Biochemist: The target is a histidine phosphatase family protein: MTRPAARLTLISHAMTDAMSAGRFPRDEPLSDIGRRQASPLDTDARALAGPELRTRQTAELLDLRACIEPGLADLDCGGWRGRALHDLPPTELETWLTDPGQAPHGGESIVGLVERVARWLAQAGDGGRTVAVTHPAVIRAAILVALDAPPESFWRIDVAPVSHTVLHRRGGGWTLRL

The starting antibody Fv, with each chain numbered sequentially, is: VH: QVQLVQSGAEVKKPGSSVKVSCKASGGSIRFLYLSWVRQAPGQGLEWMGWILPFIGDTNYAQKFQGRVIITADESSNTAYMELNSLKSEDTAVYYCAKEADDLLRLLYPLSPFILDIWGQGTMVTVSS VL: DIVLTQTPLSLPVSLGDQASISCRSSQSLTGDDEISRFHWYLQKPGQSPKLLIYKVSDRASGVPDRFSGSGSGTDFTLKISRVEAEDLGVYFCSQGNEDDTTTFGAGTKLELK

Computed backbone of the complex, before any changes:
């Protein structure tokens, strides 16, 4: 059985004030800067967006009529919502950075995120082109899945606001296109 | 609060190498972006490079690429800067300095580099 | 390849004077995120450099409010409203660009007349 070729473009949401302040998100809107970062795309691709306000607003600025895709929701950061990185207990922060199976915030572990994104990718793409507005954490996870990389490599992937990450399906898996 | 303490002054001959140490206390070096900056006598500051031991990442200024090696030993909480093929113009005070502590760069890669805590400096003299 | 040009290189003052130091960048320091990656450091005689002002205008911890930073794009200014003896030393402007590199200006020596 051969699945049809597919192209998936993952777009990271534009900036929020939480990002500038080093805070975990709280479903805040895009900042004034963020609203200037996105320009309309001229595309006929199928459009998806994560459920958060920041991804929905980014999709609107890109002139995408996006369907909401719960599988593209951000990592659930639990009790860390709205908290600044520097206000976290140092031992919890070190655990999060070094043990991707742990969720010291009480939400979703990095391993849990990678598994959710793997399931989404396995079912994604009915052929043709898809553009999906999502989050840096989801894009990091998608790259790990495509490369069959260990979850510790999560921190080796930088995702800039409004950046594009292209995945191509050839046969049974996804290939990262740079 | 993190503190950075450097190794003592060194006198070296041209063509040799020097390895300066920078020991951190009050926090783990593993999660610090640690930079090295030098200052020749009566001159300004030159950034040489940084290390993030957490992922083993380094970045070197183009001027020093190929001559400088920045490393870290997490067990001793110490970073090192090794400068090879020394010349008399390498005579300088060498500083280690850390970037701001909030690991903002891991969440947001376009954050500014800011050097907020500096070591005391290590004088390296290169003379025949 | 960003070059920072400080003026003046030497600034003689009397205590109590207002002092003003300029720094010009060869390229705009405003990134795509509209953050200006521009900072000031002070090196007092015989000491390590110390962060003074970051992101153009934000004072580092313990820096008195007689220090103020301003500017945008390519032109930046540090002002000291009333110079005190502890303010003497060399002031360096700095940029930390998107490529995670840093450059410094040549320095401005604030010294007594």
């Amino acid at each position: 059985m051969t699945r049809p070729a597919a192209r998936l473009t993952l777009i990271s949401h534009a900036m929020t004030d939480a990002m500038s302040a080093g805070r975990f998100p709280r479903d805040e809107p895009l900042s004034d800067i963020g609203r200037r970062q996105a320009s309309p795309l001229d595309t006929d691709a199928r459009a998806l967006a994560g459920p958060e306000l920041r991804t929905r607003q980014t999709a609107e600025l890109l002139d995408l009529r996006a369907c909401i895709e719960p599988g593209l929701a951000d990592l659930d950061c639990g009790g860390w919502r709205g908290r600044a990185l520097h206000d976290l207990p140092p031992t919890e922060l070190e655990t999060w950075l070094t043990d991707p199976g742990q969720a010291p915030h009480g939400g979703e572990s990095i391993v849990g995120l990678v598994e959710r994104v793997a399931r989404w990718l396995a079912q994604a793409g009915d052929g043709g082109r898809t553009v999906a507005v999502t989050h840096p954490a989801v894009i990091r996870a998608a790259i790990l899945v495509a490369l069959d990389a260990p979850p510790e490599s999560f921190w080796r992937i930088d995702v800039a606001p409004v950046s594009h990450t292209v995945l191509h399906r050839r046969g049974g898996g996804w290939t990262l296109r740079l | 609060q993190v503190q950075l303490v450097q190794s003592g002054a060194e006198v070296k001959k041209p063509g040799s190498s020097v390895k300066v140490s920078c020991k951190a206390s009050g926090g783990s070096i593993r999660f610090l972006y640690l930079s090295w900056v030098r200052q020749a006598p009566g001159q300004g500051l030159e950034w040489m490079g940084w290390i993030l031991p957490f992922i083993g990442d380094t970045n070197y200024a183009q001027k020093f690429q190929g001559r400088v090696i920045i490393t870290a030993d997490e067990s001793s909480n110490t970073a090192y800067m090794e400068l090879n093929s020394l010349k008399s113009e390498d005579t300088a005070v060498y500083y280690c300095a850390k970037e701001a502590d909030d690991l903002l760069r891991l969440l947001y890669p376009l954050s500014p580099f800011i050097l907020d805590i500096w070591g005391q400096g290590t004088m390296v003299t290169v003379s025949s | 390849d960003i070059v920072l040009t400080q003026t003046p290189l030497s600034l003689p003052v009397s205590l109590g004077d207002q002092a003003s130091i300029s720094c010009r960048s060869s390229q705009s320091l405003t990134g795509d995120d509209e953050i200006s990656r521009f900072h000031w450091y002070l090196q007092k005689p015989g000491q390590s450099p110390k962060l003074l002002i970051y992101k153009v205008s934000d004072r580092a911890s313990g820096v008195p409010d007689r220090f103020s930073g301003s500017g945008s794009g390519t032109d930046f200014t540090l002002k000291i409203s009333r110079v005190e003896a502890e303010d003497l030393g060399v002031y360096f402007c700095s940029q930390g660009n998107e490529d995670d590199t840093t450059t410094f200006g040549a320095g401005t020596k604030l010294e007594l007349k």

Structural biologist: All structures and binding outcomes here are computational predictions, and none has been measured.

Biochemist: The first step makes heavy F to W at position 31 and heavy L to I at position 110. Which way does that push predicted binding?

Structural biologist: Upward, so both carry forward. In CDR-H1, W31 keeps phenylalanine's packing on target E94, L97 and T98, and its ring NH allows a hydrogen bond to E94. In CDR-H3, I110 holds target P161 and adds M15. Either replacement could be responsible.

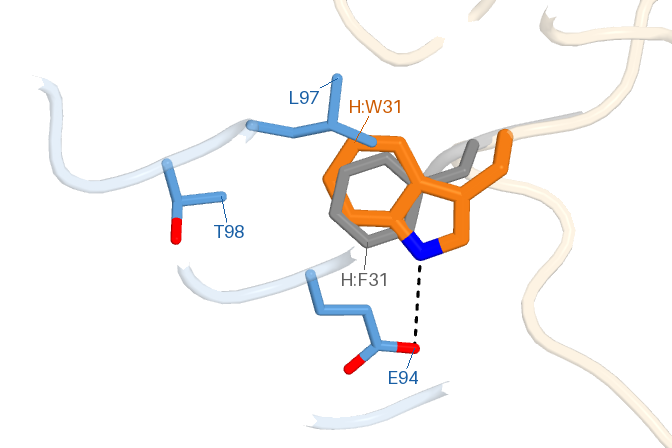
Heavy F to W at position 31, with the old side chain gray, the new one orange and target E94, L97 and T98 blue. Dashes in these pictures mark polar contacts in a single prediction; the text follows the consensus of the predictions, so the two can differ.

Biochemist: Do heavy L to F at position 103 and Y to M at position 108 improve or spoil predicted binding?

Structural biologist: They spoil it badly. Position 103 leaves hydrophobic target L93 and L97 for S20, A21 and G22. M108 still meets target M19 but, lacking tyrosine's hydroxyl, loses the hydrogen bond to the R23 backbone.

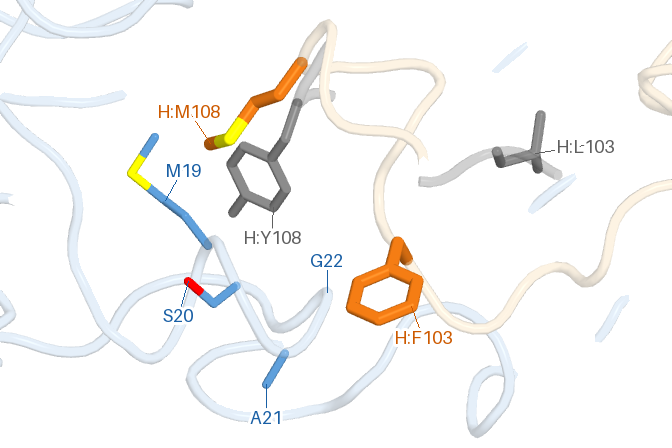
Heavy L to F at position 103 and Y to M at position 108 near target M19, S20, A21 and G22, with the old binder overlaid on the new pose.

Biochemist: How would you classify the predicted effect of heavy I to W at position 55 with L to Q at position 107?

Structural biologist: Strongly detrimental. No reliable pose emerges. I55, in CDR-H2, lies against target R156, and L107 against L85, W96 and W155. A polar amide probably suits that greasy patch poorly, though the bulky tryptophan may also matter.

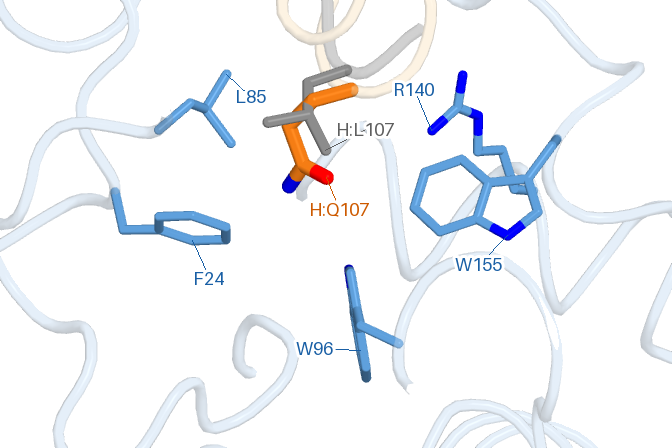
Heavy L to Q at position 107, with target F24, L85, W96, R140 and W155.

Biochemist: Is the target predicted to be bound less tightly after heavy R to G at position 105 and L to S at position 107?

Structural biologist: Yes, far less, again without a trustworthy pose. R105 only grazes target D158, so I suspect the loss of leucine's hydrophobic bulk, although glycine could also loosen the loop.

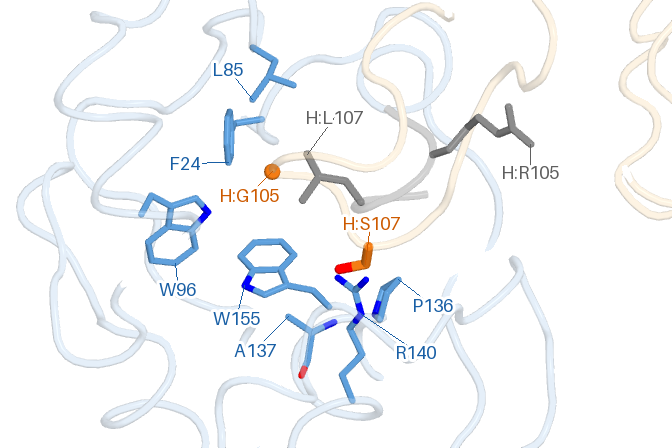
Heavy R to G at position 105 and L to S at position 107, with target L85, W96, R140 and W155.

Biochemist: Where do heavy W to I at position 31 and I to T at position 55 send predicted binding?

Structural biologist: Downward. I31 reaches target L93 and L97 but gives up E94 and T98. The smaller, more polar T55 hardly meets target R156, losing both the packing and the backbone hydrogen bond.

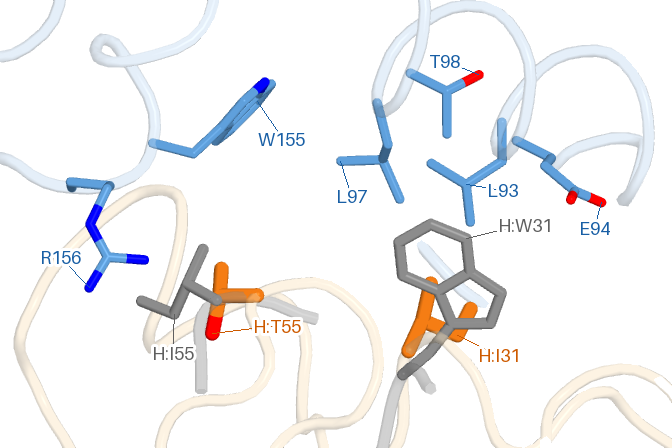
Heavy W to I at position 31 and I to T at position 55, with target L93, E94, L97, T98 and R156.

Biochemist: Do heavy I to Q at position 55 and L to I at position 103 help or hurt in the model?

Structural biologist: They hurt greatly. Q55 trades its hold on target R156 for a hydrogen bond to the W155 backbone. I103 finds no lasting contact, so shape may matter here as well as hydrophobicity.

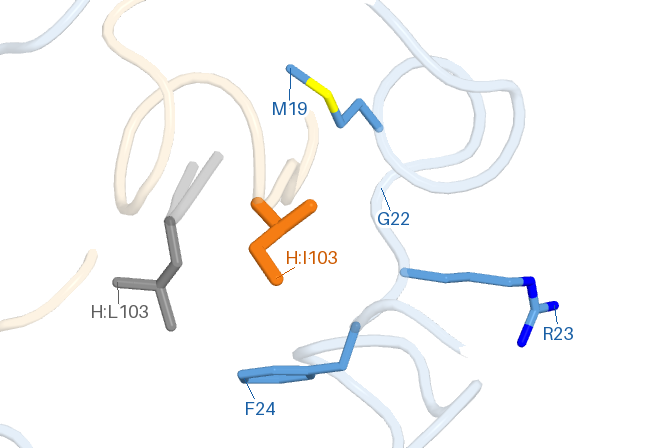
Heavy L to I at position 103 near target M19, G22, R23 and F24, with the old binder overlaid on the new pose.

Biochemist: Take heavy I to W at position 55 with light D to I at position 33. Is the predicted effect enhancing, neutral or detrimental?

Structural biologist: Severely detrimental. W55 packs on target R156 without the backbone hydrogen bond, while light I33, in CDR-L1, settles on target A160 and P161. The antibody shifts, and heavy W31 and F54 lose packing, perhaps because the larger ring does not fit.

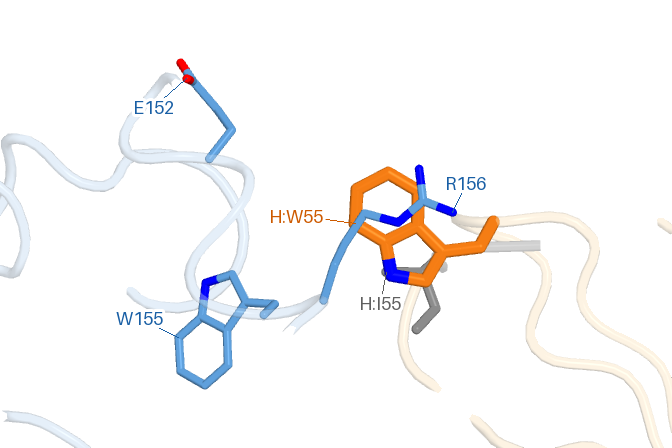
Heavy I to W at position 55, with target E152, W155 and R156.

Biochemist: Should we expect a looser hold after heavy W to N at position 31 and L to M at position 106?

Structural biologist: Yes. The small N31 retains only target L97. M106 swaps target W155 for L97 but keeps the hydrogen bond to R140, which uses its backbone and needs no particular side chain.

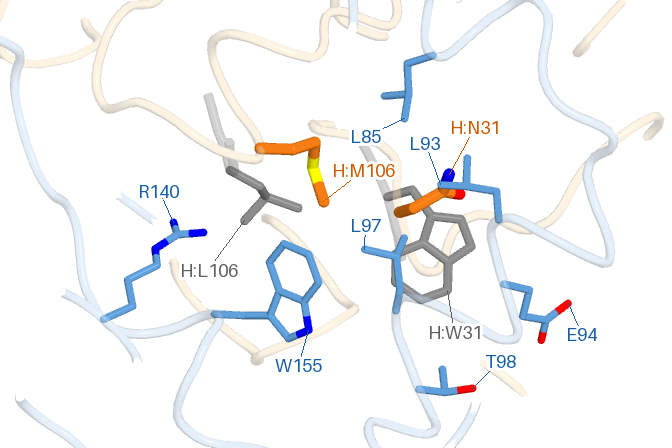
Heavy W to N at position 31 and L to M at position 106, with target E94, L97, T98, R140 and W155.

Biochemist: In which direction do heavy F to A at position 54 and L to P at position 104 move predicted binding?

Structural biologist: Sharply downward. Alanine cannot span target L97 and W155 as the ring does, and the pose changes. P104 rests on target G22, but proline may also constrain CDR-H3.

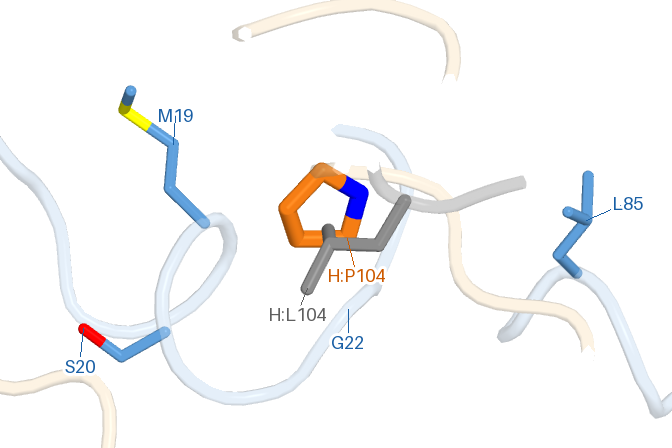
Heavy L to P at position 104, with target M19, S20, G22 and L85.

Biochemist: Is binding predicted to improve or suffer with heavy L to G at position 104 and P to I at position 109?

Structural biologist: It suffers. Position 104 stays peripheral and I109 keeps target D158, V159 and A160, so the direct contacts explain little. Heavy L103 and L107 lose packing, which suggests a disturbed loop.

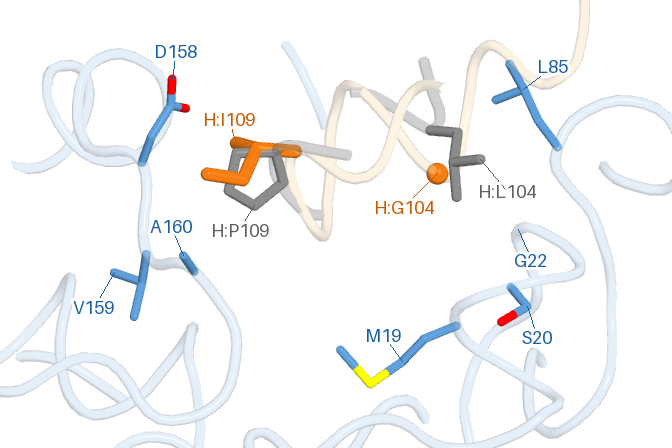
Heavy L to G at position 104 and P to I at position 109, with target M19, G22, D158, V159 and A160.

Biochemist: How does the model class heavy R to G at position 30 with L to M at position 107?

Structural biologist: As detrimental. G30 loses a faint contact with target T98. M107 keeps target W96 and W155 but misses L85, so an unbranched chain may fill this patch less well.

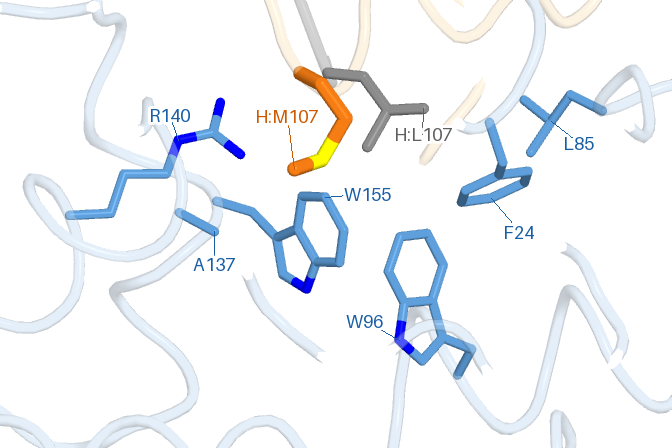
Heavy L to M at position 107, with target F24, L85, W96 and W155.

Biochemist: Does predicted binding weaken with heavy F to S at position 54 and light D to N at position 32?

Structural biologist: Yes, it weakens. Light position 32 only brushes target Q37 either way. Heavy S54 lets go of target L97 and W155, and its neighbor I55 loses the hydrogen bond to R156, making the missing ring the likelier cause.

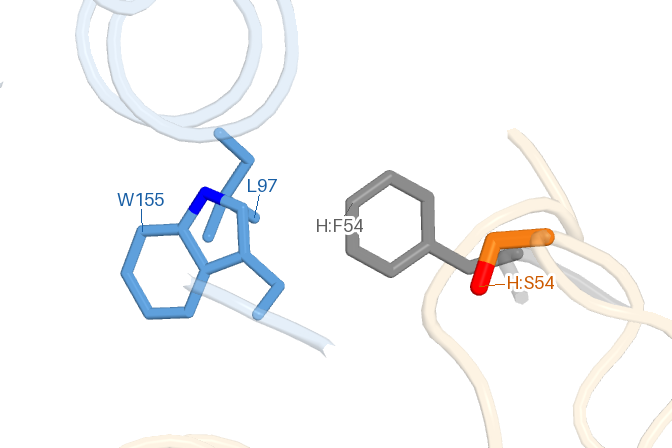
Heavy F to S at position 54, with target L97 and W155.

Biochemist: Which way does predicted binding go with heavy W to Y at position 31 and L to Y at position 103?

Structural biologist: Down. Y31 packs on target E94 and L97 but loses T98 and the hydrogen bond. Y103 trades target L97 for L85, and heavy Y108 loses its bond to the target R23 backbone. The costs cannot be separated.

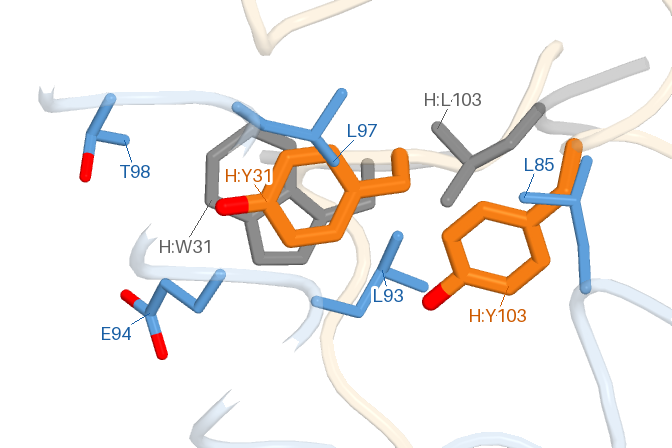
Heavy W to Y at position 31 and L to Y at position 103, with target L85, L93, E94, L97 and T98.

Biochemist: Do heavy L to I at position 107 and P to A at position 109 improve or spoil computed binding?

Structural biologist: They improve it, and this becomes the best design so far. I107 keeps target L85, W96 and W155 and adds a backbone hydrogen bond to R140. A109 holds target D158 and A160 but drops V159. Removing proline may let the loop settle, but neither replacement is isolated.

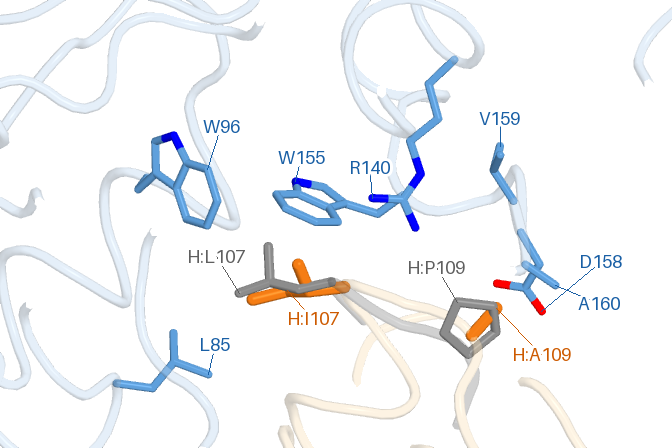
Heavy L to I at position 107 and P to A at position 109, with target L85, W96, R140, W155, D158 and A160.

Biochemist: What is the predicted verdict on heavy F to Y at position 54 with light D to Y at position 33?

Structural biologist: Detrimental. Heavy Y54 bonds to the target E152 backbone and packs on W155 and R156, but leaves L97. Light Y33 exchanges a backbone hydrogen bond to target Q37 for packing on M15 and P161. The pose moves, and the new contacts apparently fail to compensate.

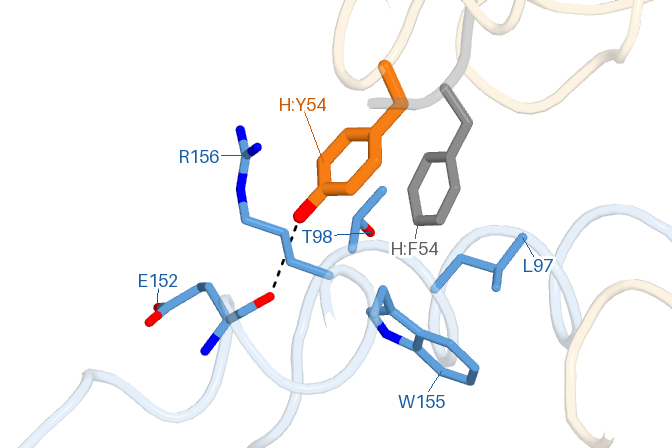
Heavy F to Y at position 54, with target L97, E152, W155 and R156.

Biochemist: Is the target expected to be held less tightly after heavy I to R at position 107 and light I to L at position 35?

Structural biologist: Yes, less tightly. Heavy R107 abandons the hydrophobic patch for target F24, P25 and a salt bridge with D74, and the pose shifts. Light L35 loses target M15. The charge pair seems a poor exchange for that packing.

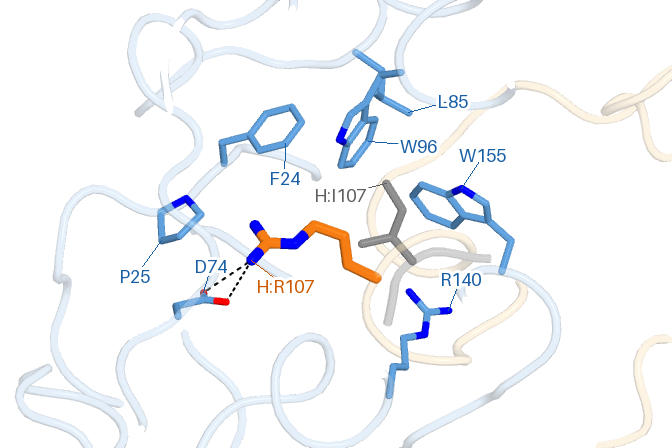
Heavy I to R at position 107, with target F24, P25, D74, L85, W96 and W155.

Biochemist: Where do heavy W to F at position 31 and L to V at position 104 take predicted binding?

Structural biologist: Upward, and both are kept. In the best design so far, W31 no longer bonds to target E94 or packs on T98. F31 covers E94, L97 and T98, and heavy R30 gains a salt bridge with E94. V104 only skims the target, so any contribution may be indirect.

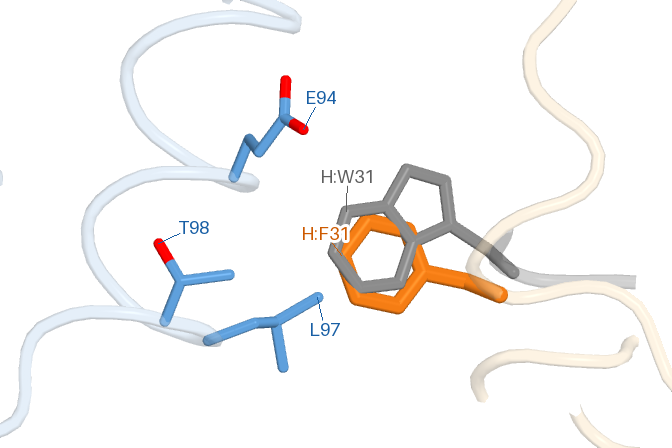
Heavy W to F at position 31, with target E94, L97 and T98.

Biochemist: Which design is best overall?

Structural biologist: This last one, predicted to bind far better than the start, with a confidently modelled interface: VH: QVQLVQSGAEVKKPGSSVKVSCKASGGSIRFLYLSWVRQAPGQGLEWMGWILPFIGDTNYAQKFQGRVIITADESSNTAYMELNSLKSEDTAVYYCAKEADDLVRLIYAISPFILDIWGQGTMVTVSS VL: DIVLTQTPLSLPVSLGDQASISCRSSQSLTGDDEISRFHWYLQKPGQSPKLLIYKVSDRASGVPDRFSGSGSGTDFTLKISRVEAEDLGVYFCSQGNEDDTTTFGAGTKLELK

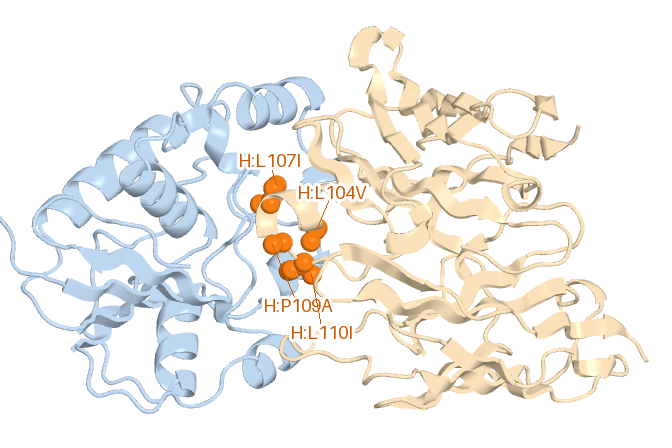
The final complex, with the target pale blue, the binder pale orange and side chains that differ from the start as orange spheres.

Biochemist: What does this target want from a binder?

Structural biologist: The predictions favor branched hydrophobic residues in CDR-H3: I107 on target L85, W96 and W155, I110 on M15, M19 and P161, and leucine at heavy 103 and 106. Heavy 106 and 107 bond to target R140 through their backbones, Y108 bonds to the R23 backbone, and A109 and V104 are accommodated.

They also favor phenylalanine or tryptophan at heavy 31 and phenylalanine at 54, both on target L97, with I55 against R156. Charge suits heavy R30 opposite target E94 and light E34 opposite R36, while light D33 and I35 hold target Q37 and M15.

Although replacements always come in pairs, the predictions argue against polar or charged residues at heavy 107, small ones at 31 or 54, rings at 103, bulky or polar ones at 55, and proline or glycine at 104.